Single-residue replacements in an antibody Fv designed against the YeeJ Big-1 domain

The target was the Big-1 domain of YeeJ, an inverse autotransporter adhesin from Escherichia coli O157:H7. The modelled site consisted mostly of strands and loops and presented both acidic and basic side chains. All structures and binding effects described here were predicted by computation, and none was measured experimentally.

Target sequence: EISLAASKDPVIANNNDLTTLTATVADTEGNAIANSEVTFTLPEDVRANFTLGDGGKVVTDTEGKAKVTLKGTKAGAHTVTASMAGGKSEQLVVNFI

Starting Fv: VH: QVQLVQSGAEVKKPGASVKVSCKASGYTFTDYVMHWVRQAPGQGLEWMGYIGPLSGYAKYNEKFKGKATMTSDTSASTAYMELSSLRSDDTAVYYCARDGNYYYNYLKYWGQGTTVTVSS VL: DIVMTQSPSTLSASVGDRVTITCKASQSISSELAWYQQKPGKAPKLLISDATKLQSGVPSRFSGSGSGTEFTLTISSLQPDDFATYFCQQSDENIWTFGQGTKLEIK

Co-folded model of the target and the binder:
């Protein structure tokens, strides 16, 4: 099971203001799952407008949390996807102003 | 413009270690993972893994686990790849490479390569 | 693990020829396939991403096609600068795998 949150929303679309995206991964009993690979992405048509730290490629820590930074230049509501092996994913809308 | 400049050629004896550096410029170092790819003489390309400079997470091709250690120094915008317990079949050119701004899974920017020669 | 198999391993051709190189995946992949050119003593150069997307600065005589398990690189009219080794590469499932390479030689 995967959940996704942002530390800041909205974000200023000036390619400098950051939000931290956190994916939290747990088993069905709520136990944190460490060392799981998570890939963060944005829709292909807007990828040139946004930057994810480490290219969006991170692994969960001992608390089951995987974190990346996001900044961008395109205003509006944009959907971020956090994906894992086995086809599991979760989405979050982040607003840029 | 993006540049990846690698350390110079190394000649080592079996059993030694070598640490290859890759200094990045022209972009924010922590925005992208840095890949390492090897090419033995007369052979094809082999992906070794990548390091994420922001997180410190390194993903290894299973073939190179225990042989290669990938690290980075964000204050110096430099990625490192260390090979331990060198053998003659570790002789190769080692490249660092970064994906493109638009296409995260393709290696657009390459270092010039570092030749590591292991001979007894 | 996904295996990428290129054919042919070596190809001899003349300037002006149309050349096709094939790359086959051991299982279906998305269009996450790239083509690289490498000249002796040089780092590889990315030519095509996402199976068909020509990189900026790459001559239009290069094109890519395919999906699923079979992909091709075509050079429509071979130039002297095109004699090199070509590699395909897949990156599905966050694993990077190269084909074994195709050496394109002048005949």
């Amino acid at each position: 099971e995967i959940s996704l949150a942002a530390s800041k929303d909205p974000v200023i679309a000036n390619n400098n203001d950051l939000t931290t995206l956190t994916a939290t991964v747990a088993d069905t009993e709520g136990n944190a799952i460490a060392n799981s690979e998570v890939t963060f992405t944005l829709p292909e048509d807007v990828r040139a407008n946004f930057t994810l730290g480490d290219g969006g490629k991170v692994v969960t820590d001992t608390e089951g949390k995987a974190k990346v930074t996001l900044k961008g230049t395109k205003a509006g509501a944009h959907t971020v996807t956090a994906s894992m092996a086995g086809g599991k994913s979760e989405q979050l809308v982040v607003n840029f102003i | 413009q993006v540049q990846l400049v690698q350390s110079g050629a190394e000649v080592k004896k079996p059993g030694a270690s070598v640490k290859v550096s890759c200094k990045a410029s022209g972009y924010t170092f922590t925005d992208y993972v840095m890949h390492w790819v090897r090419q033995a003489p007369g052979q094809g390309l082999e992906w070794m893994g990548y390091i994420g400079p922001l997180s410190g997470y390194a993903k290894y091709n299973e073939k190179f686990k225990g042989k290669a250690t990938m690290t980075s120094d964000t204050s110096a915008s430099t990625a490192y790849m260390e090979l331990s317990s060198l053998r003659s079949d570790d002789t190769a050119v080692y490249y660092c490479a970064r994906d493109g701004n638009y296409y995260y899974n393709y290696l657009k920017y390459w270092g010039q390569g570092t030749t590591v020669t292991v001979s007894s | 693990d996904i295996v990428m198999t290129q054919s042919p391993s070596t190809l001899s051709a003349s300037v002006g020829d149309r050349v096709t190189i094939t790359c086959k995946a051991s299982q279906s992949i998305s269009s996450e396939l790239a083509w690289y050119q490498q000249k002796p003593g040089k780092a590889p150069k990315l030519l095509i991403s996402d199976a068909t997307k020509l990189q900026s600065g790459v001559p239009s005589r290069f094109s890519g096609s395919g999906s699923g398990t079979e992909f091709t690189l075509t050079i429509s009219s071979l130039q002297p600068d095109d004699f090199a080794t070509y590699f395909c590469q897949q990156s599905d499932e966050n694993i990077w795998t190269f084909g074994q390479g195709t050496k394109l030689e002048i005949k």

Numbering ran sequentially along each chain, and binder residues are marked VH or VL. In the starting model, VH Thr30, VH Asp31, VH Leu54 and VH Ser55 hydrogen-bonded to the target loop spanning Gly53, Asp54 and Gly55. Salt bridges linked VH Asp31 to target Lys71, VH Lys59 to target Glu37, VH Asp99 to target Lys57, and VL Lys53 to target Glu44. Each variant was compared with the parent sequence, meaning the best design at that point.

The first replacement was VH Tyr32 to Phe in CDR-H1, where the tyrosine only grazed target Asp54 and Gly55. It was predicted to be neutral and was not kept. Phenylalanine made the same marginal contacts, although VL Trp96 no longer rested against target Lys57. The hydroxyl probably contributed little.

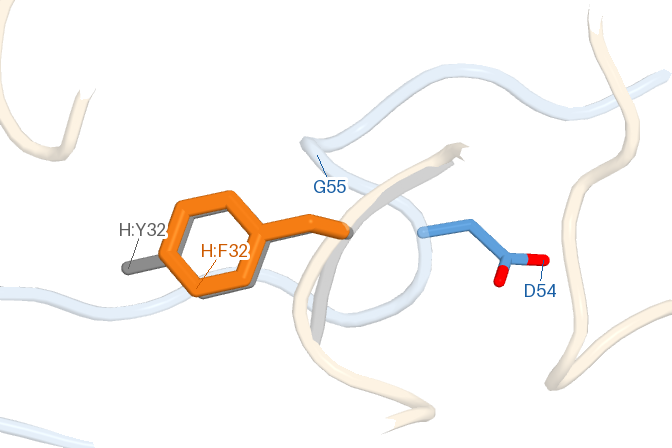
VH Tyr32 to Phe near target Asp54 and Gly55, with the old side chain in gray, the new one in orange and target residues in blue. These views use one predicted model apiece and draw its polar contacts as dashes; the text follows the consensus of the predictions, so the two can differ.

In CDR-H2, VH Leu54 to Asn changed a residue that lay against target Gly53 and hydrogen-bonded through its backbone to target Asp54. The result was a large predicted loss. The model could not place this variant reliably, so any explanation is tentative, but the compact polar side chain may have given up the packing without reaching a new partner.

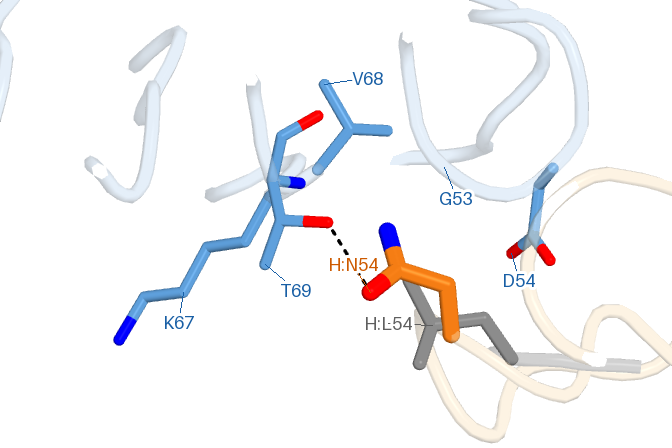
VH Leu54 to Asn, with target Gly53, Asp54 and Lys67 through Thr69.

VL Lys53 to Arg altered the CDR-L2 residue that formed a salt bridge with target Glu44. This variant slightly underperformed in silico. Arginine found no stable contact, and VH Val33 and VH Tyr104 lost their interactions with target Lys57, while VH Leu54 gained packing against target Thr69. Conserving the charge was apparently not enough to conserve the geometry of the ion pair.

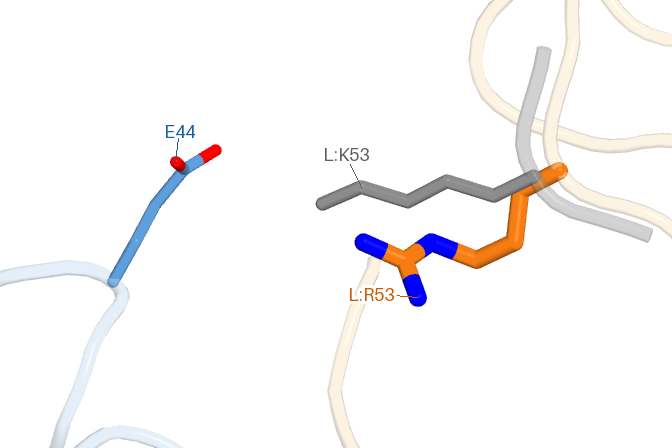
VL Lys53 to Arg, with target Glu44.

VH Gly52 to Asn added a side chain at a CDR-H2 position in faint contact with target Asp54. By the model, the variant was much less likely to bind, and no trustworthy pose emerged. There may have been no room for a side chain, or the loop may have needed the backbone freedom of glycine.

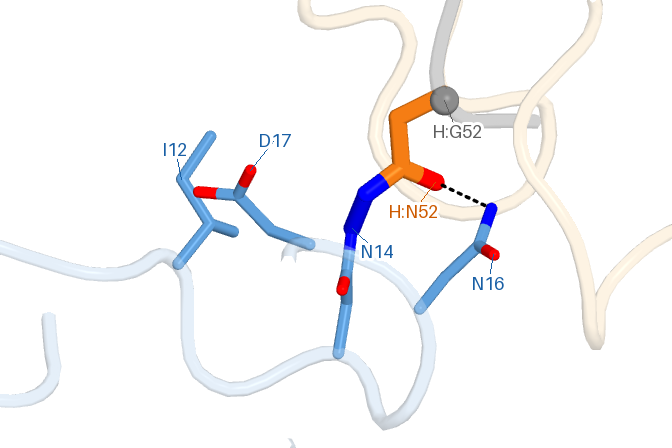
VH Gly52 to Asn, with the old binder overlaid on the new pose and target Ile12, Asn14, Asn16 and Asp17 drawn.

VH Leu54 to Arg again replaced the leucine beside target Gly53 and Asp54. It was predicted to be strongly deleterious. The arrangement of the complex became uncertain, perhaps because a long, positively charged side chain was hard to accommodate so close to the target loop.

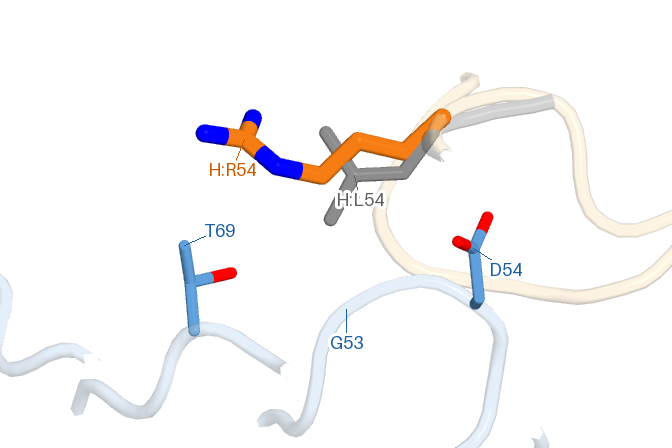
VH Leu54 to Arg, with target Gly53, Asp54 and Thr69.

In CDR-H3, VH Asp99 to Tyr exchanged the salt-bridge partner of target Lys57 for an aromatic residue. The modelled interface deteriorated sharply, leaving no dependable contacts to inspect. The ring may have crowded the interface, but its bulk could not be separated from the removal of charge in this variant.

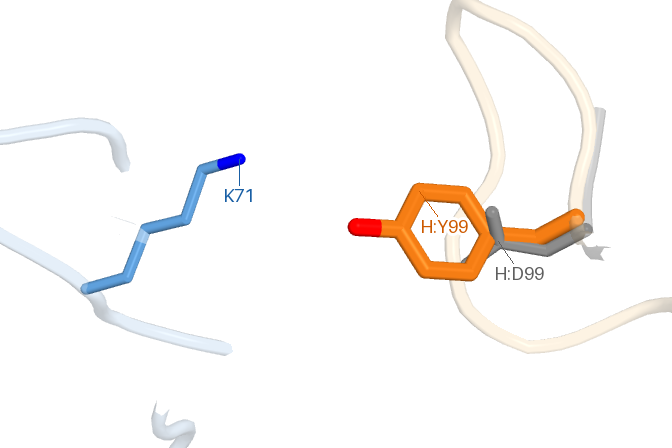
VH Asp99 to Tyr, with the old binder overlaid on the new pose and target Lys71 drawn.

VH Leu54 to Gln was also made in the starting sequence, at the position contacting target Gly53 and Asp54. It gave a predicted gain, and the variant became the parent sequence. Glutamine preserved both contacts and extended to target Thr69, packing against it and hydrogen-bonding to its side chain and backbone. Being longer than asparagine, and smaller than arginine and uncharged, it plausibly placed an amide at a suitable distance from this strand.

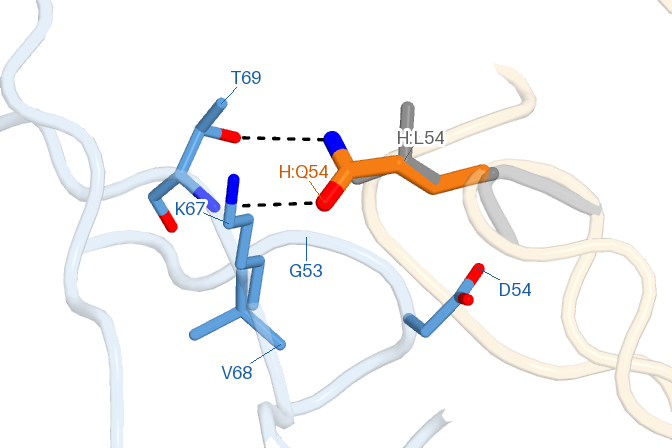
VH Leu54 to Gln, with target Gly53, Asp54 and Lys67 through Thr69.

VH Tyr50 to Asp replaced a CDR-H2 ring that leaned on target Lys57. The variant underperformed in silico and was set aside. Aspartate formed no salt bridge with the lysine, nor any other lasting contact. VH Val33 also lost its packing with target Lys57, and target Glu37 lost a hydrogen bond from VH Tyr57 and packing from VH Lys59. Despite its complementary charge, aspartate was probably too short to substitute for the ring.

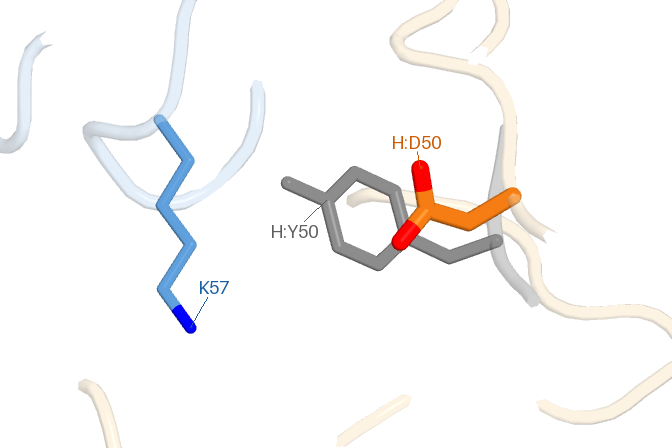
VH Tyr50 to Asp, with target Lys57.

VL Asn94 to Thr changed a CDR-L3 residue that, in this parent sequence, only brushed target Glu37 and Lys57. There was no appreciable predicted gain or loss, and asparagine stayed. Threonine remained in light contact with target Glu37. VH Tyr50 gained a hydrogen bond to that glutamate and VH Tyr102 bonded to the target backbone, while VH Tyr57 and VH Lys59 lost contacts. These shifts may have cancelled out.

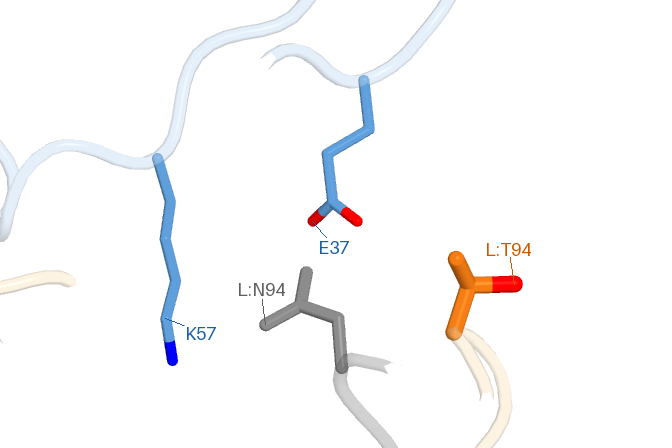
VL Asn94 to Thr, with target Glu37 and Lys57.

In CDR-H1, VH Val33 to Leu lengthened a hydrophobic side chain that sat against target Asp54 and Lys57. The modelled interface improved greatly, and the replacement was carried forward with VH Gln54. Leucine touched the same residues, and VL Asn94 gained a hydrogen bond to target Lys57. That lysine lost its packing with VH Tyr50 and its salt bridge with VH Asp99, suggesting that the bridge was dispensable here. Leucine may have filled the space more snugly, but the contacts alone did not explain so large an effect.

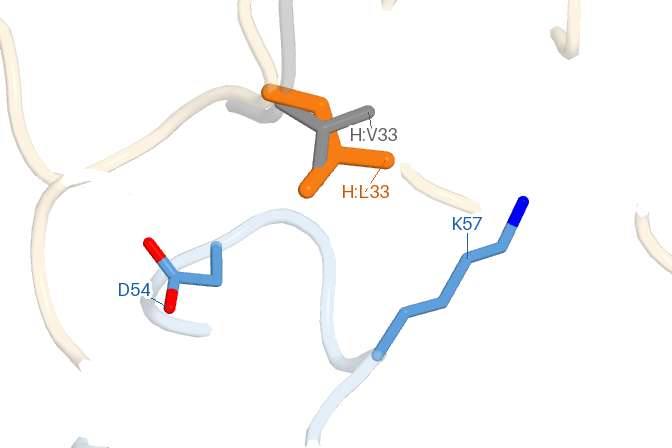
VH Val33 to Leu, with target Asp54 and Lys57.

VH Tyr103 to Val shortened a CDR-H3 residue that rested on target Arg47. The variant was about as likely to bind as the parent sequence, by the model, and was not adopted. Valine had no persistent contact, and VH Tyr57 lost its hydrogen bond to target Glu37. New contacts from VH Asp31, VH Tyr104 and VL Trp96 to target Asp54, Gly55 and Lys57, respectively, may have compensated.

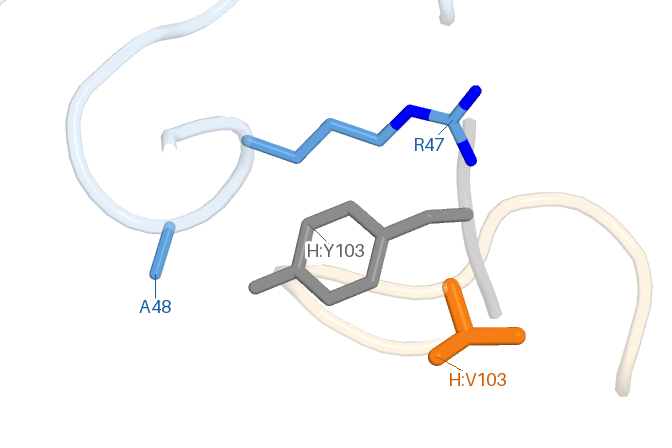
VH Tyr103 to Val, with target Arg47 and Ala48.

VH Tyr57 to Trp enlarged a CDR-H2 residue that hydrogen-bonded to target Glu37 and packed against target Val59. A slight predicted gain followed, and the replacement entered the parent sequence. Tryptophan gave up the hydrogen bond but lay across target Glu37, Lys57, Val58 and Val59. Broader coverage of these strand residues probably just outweighed the lost polar interaction.

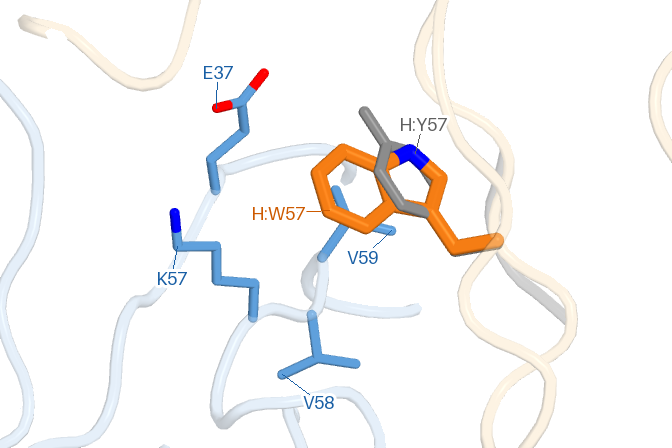
VH Tyr57 to Trp, with target Glu37, Lys57, Val58 and Val59.

VH Tyr104 to Trp made the same exchange in CDR-H3, where the tyrosine lay against target Arg47. The modelled interface neither improved nor deteriorated appreciably, so tyrosine was retained. Tryptophan did not engage the target consistently, whereas VH Tyr102 gained packing with target Phe40 and hydrogen bonds to the backbone of target Phe40 and Thr41. The loop appeared to trade one set of contacts for another.

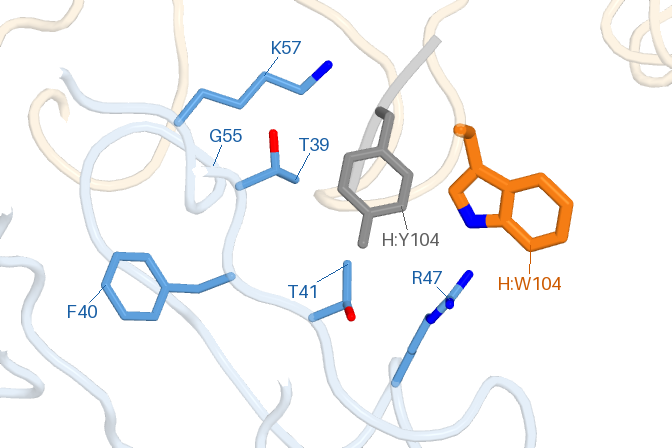
VH Tyr104 to Trp, with target residues including Phe40, Thr41 and Arg47.

VL Ser91 to Gly removed a CDR-L3 side chain that had no regular contact with the target. It was predicted to be neutral and was not carried forward. Glycine likewise made no stable contact, which probably explained the tolerance. Elsewhere, VH Tyr102 engaged target Phe50, and VH Asp31 lost its salt bridge with target Lys71.

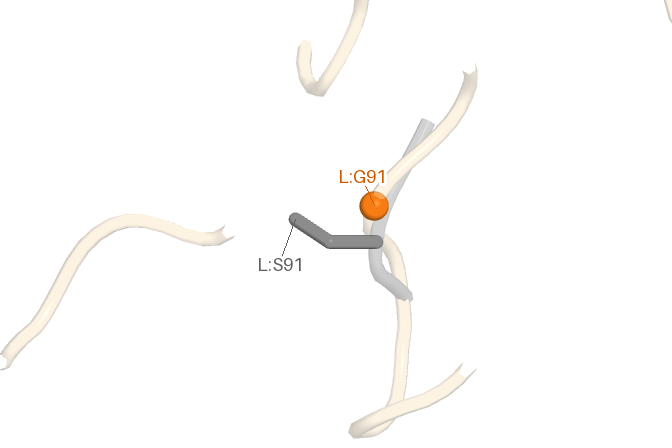
VL Ser91 to Gly, with no target residue near enough to be drawn.

VH Leu33 to Tyr put a ring in place of the leucine, which in this parent sequence packed against target Asp54. The variant underperformed severely in silico, and the model settled on no reliable complex. Taken with the valine and leucine results, this suggested a space that suited a medium aliphatic side chain but not a larger, rigid one with a polar tip.

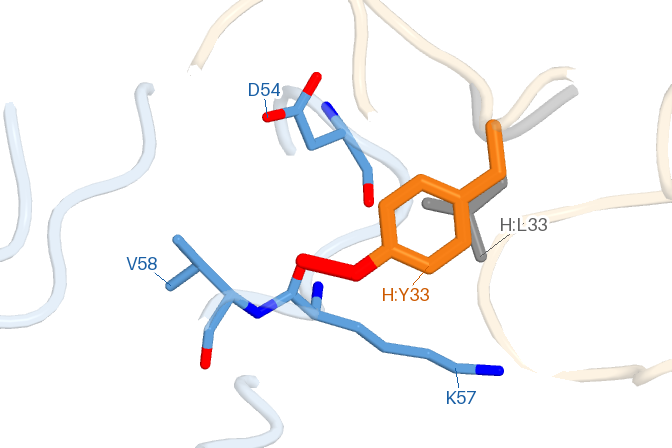
VH Leu33 to Tyr, with target Asp54, Lys57 and Val58.

VH Asp31 to Tyr changed a CDR-H1 residue that touched target Thr51, shared a backbone hydrogen bond with target Gly55 and formed a salt bridge with target Lys71. The predicted loss was large. Tyrosine kept the first two interactions and packed against target Gly53 and Lys71, but could not form the ion pair. VH Tyr104 gained contact with target Gly55, while VH Trp57 lost its packing with target Lys57 and Val58, and VH Tyr103 with target Arg47. Because the same bridge had disappeared without evident cost in the VL Gly91 variant, disturbance from the bulky ring probably mattered beyond any loss of charge.

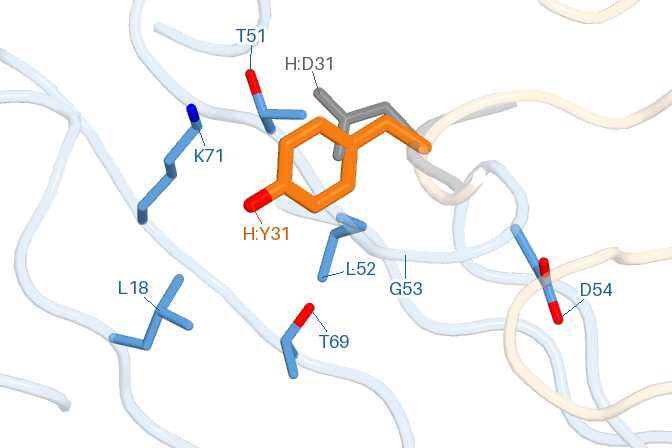
VH Asp31 to Tyr, with target residues including Thr51, Gly53 and Lys71.

The best design overall combined VH Leu54 to Gln, VH Val33 to Leu and VH Tyr57 to Trp. Its interface was predicted with confidence, and by the model it was far more likely to bind than the starting Fv.

Final Fv: VH: QVQLVQSGAEVKKPGASVKVSCKASGYTFTDYLMHWVRQAPGQGLEWMGYIGPQSGWAKYNEKFKGKATMTSDTSASTAYMELSSLRSDDTAVYYCARDGNYYYNYLKYWGQGTTVTVSS VL: DIVMTQSPSTLSASVGDRVTITCKASQSISSELAWYQQKPGKAPKLLISDATKLQSGVPSRFSGSGSGTEFTLTISSLQPDDFATYFCQQSDENIWTFGQGTKLEIK

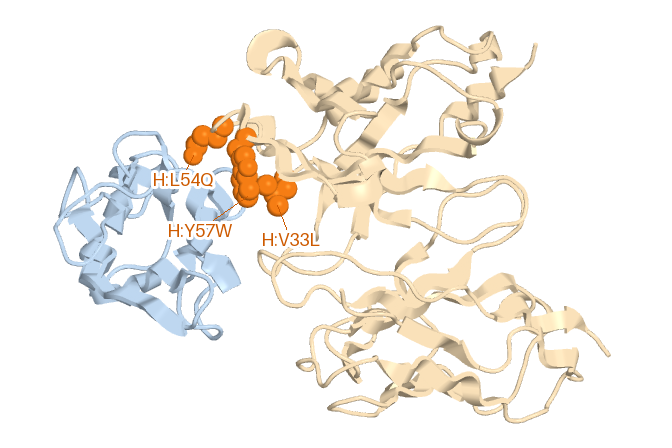
The whole final complex, with the target in pale blue, the binder in pale orange and the side chains that differ from the start as orange spheres.

Overall, the predictions favored an interface carried by CDR-H1 and CDR-H2 around the target loop from Gly53 to Gly55 and the neighboring strands. They favored a medium aliphatic side chain at VH position 33 against target Asp54, a neutral amide long enough to reach target Thr69 at VH position 54 and, more modestly, a broad aromatic ring at VH position 57 over target Glu37 and Lys57 through Val59. They also supported keeping VH Asp31, VH Tyr50, VH Gly52, VH Asp99 and, less strongly, VL Lys53. VH Thr30, VH Ser55 and VH Lys59 supplied polar contacts but were never varied, while VH positions 32, 103 and 104 and VL positions 91 and 94 tolerated the replacements tried. The changes to avoid, by the model, were tyrosine at VH positions 31, 33 and 99, asparagine at VH position 52, asparagine or arginine at VH position 54, and a short acid in place of the ring at VH position 50.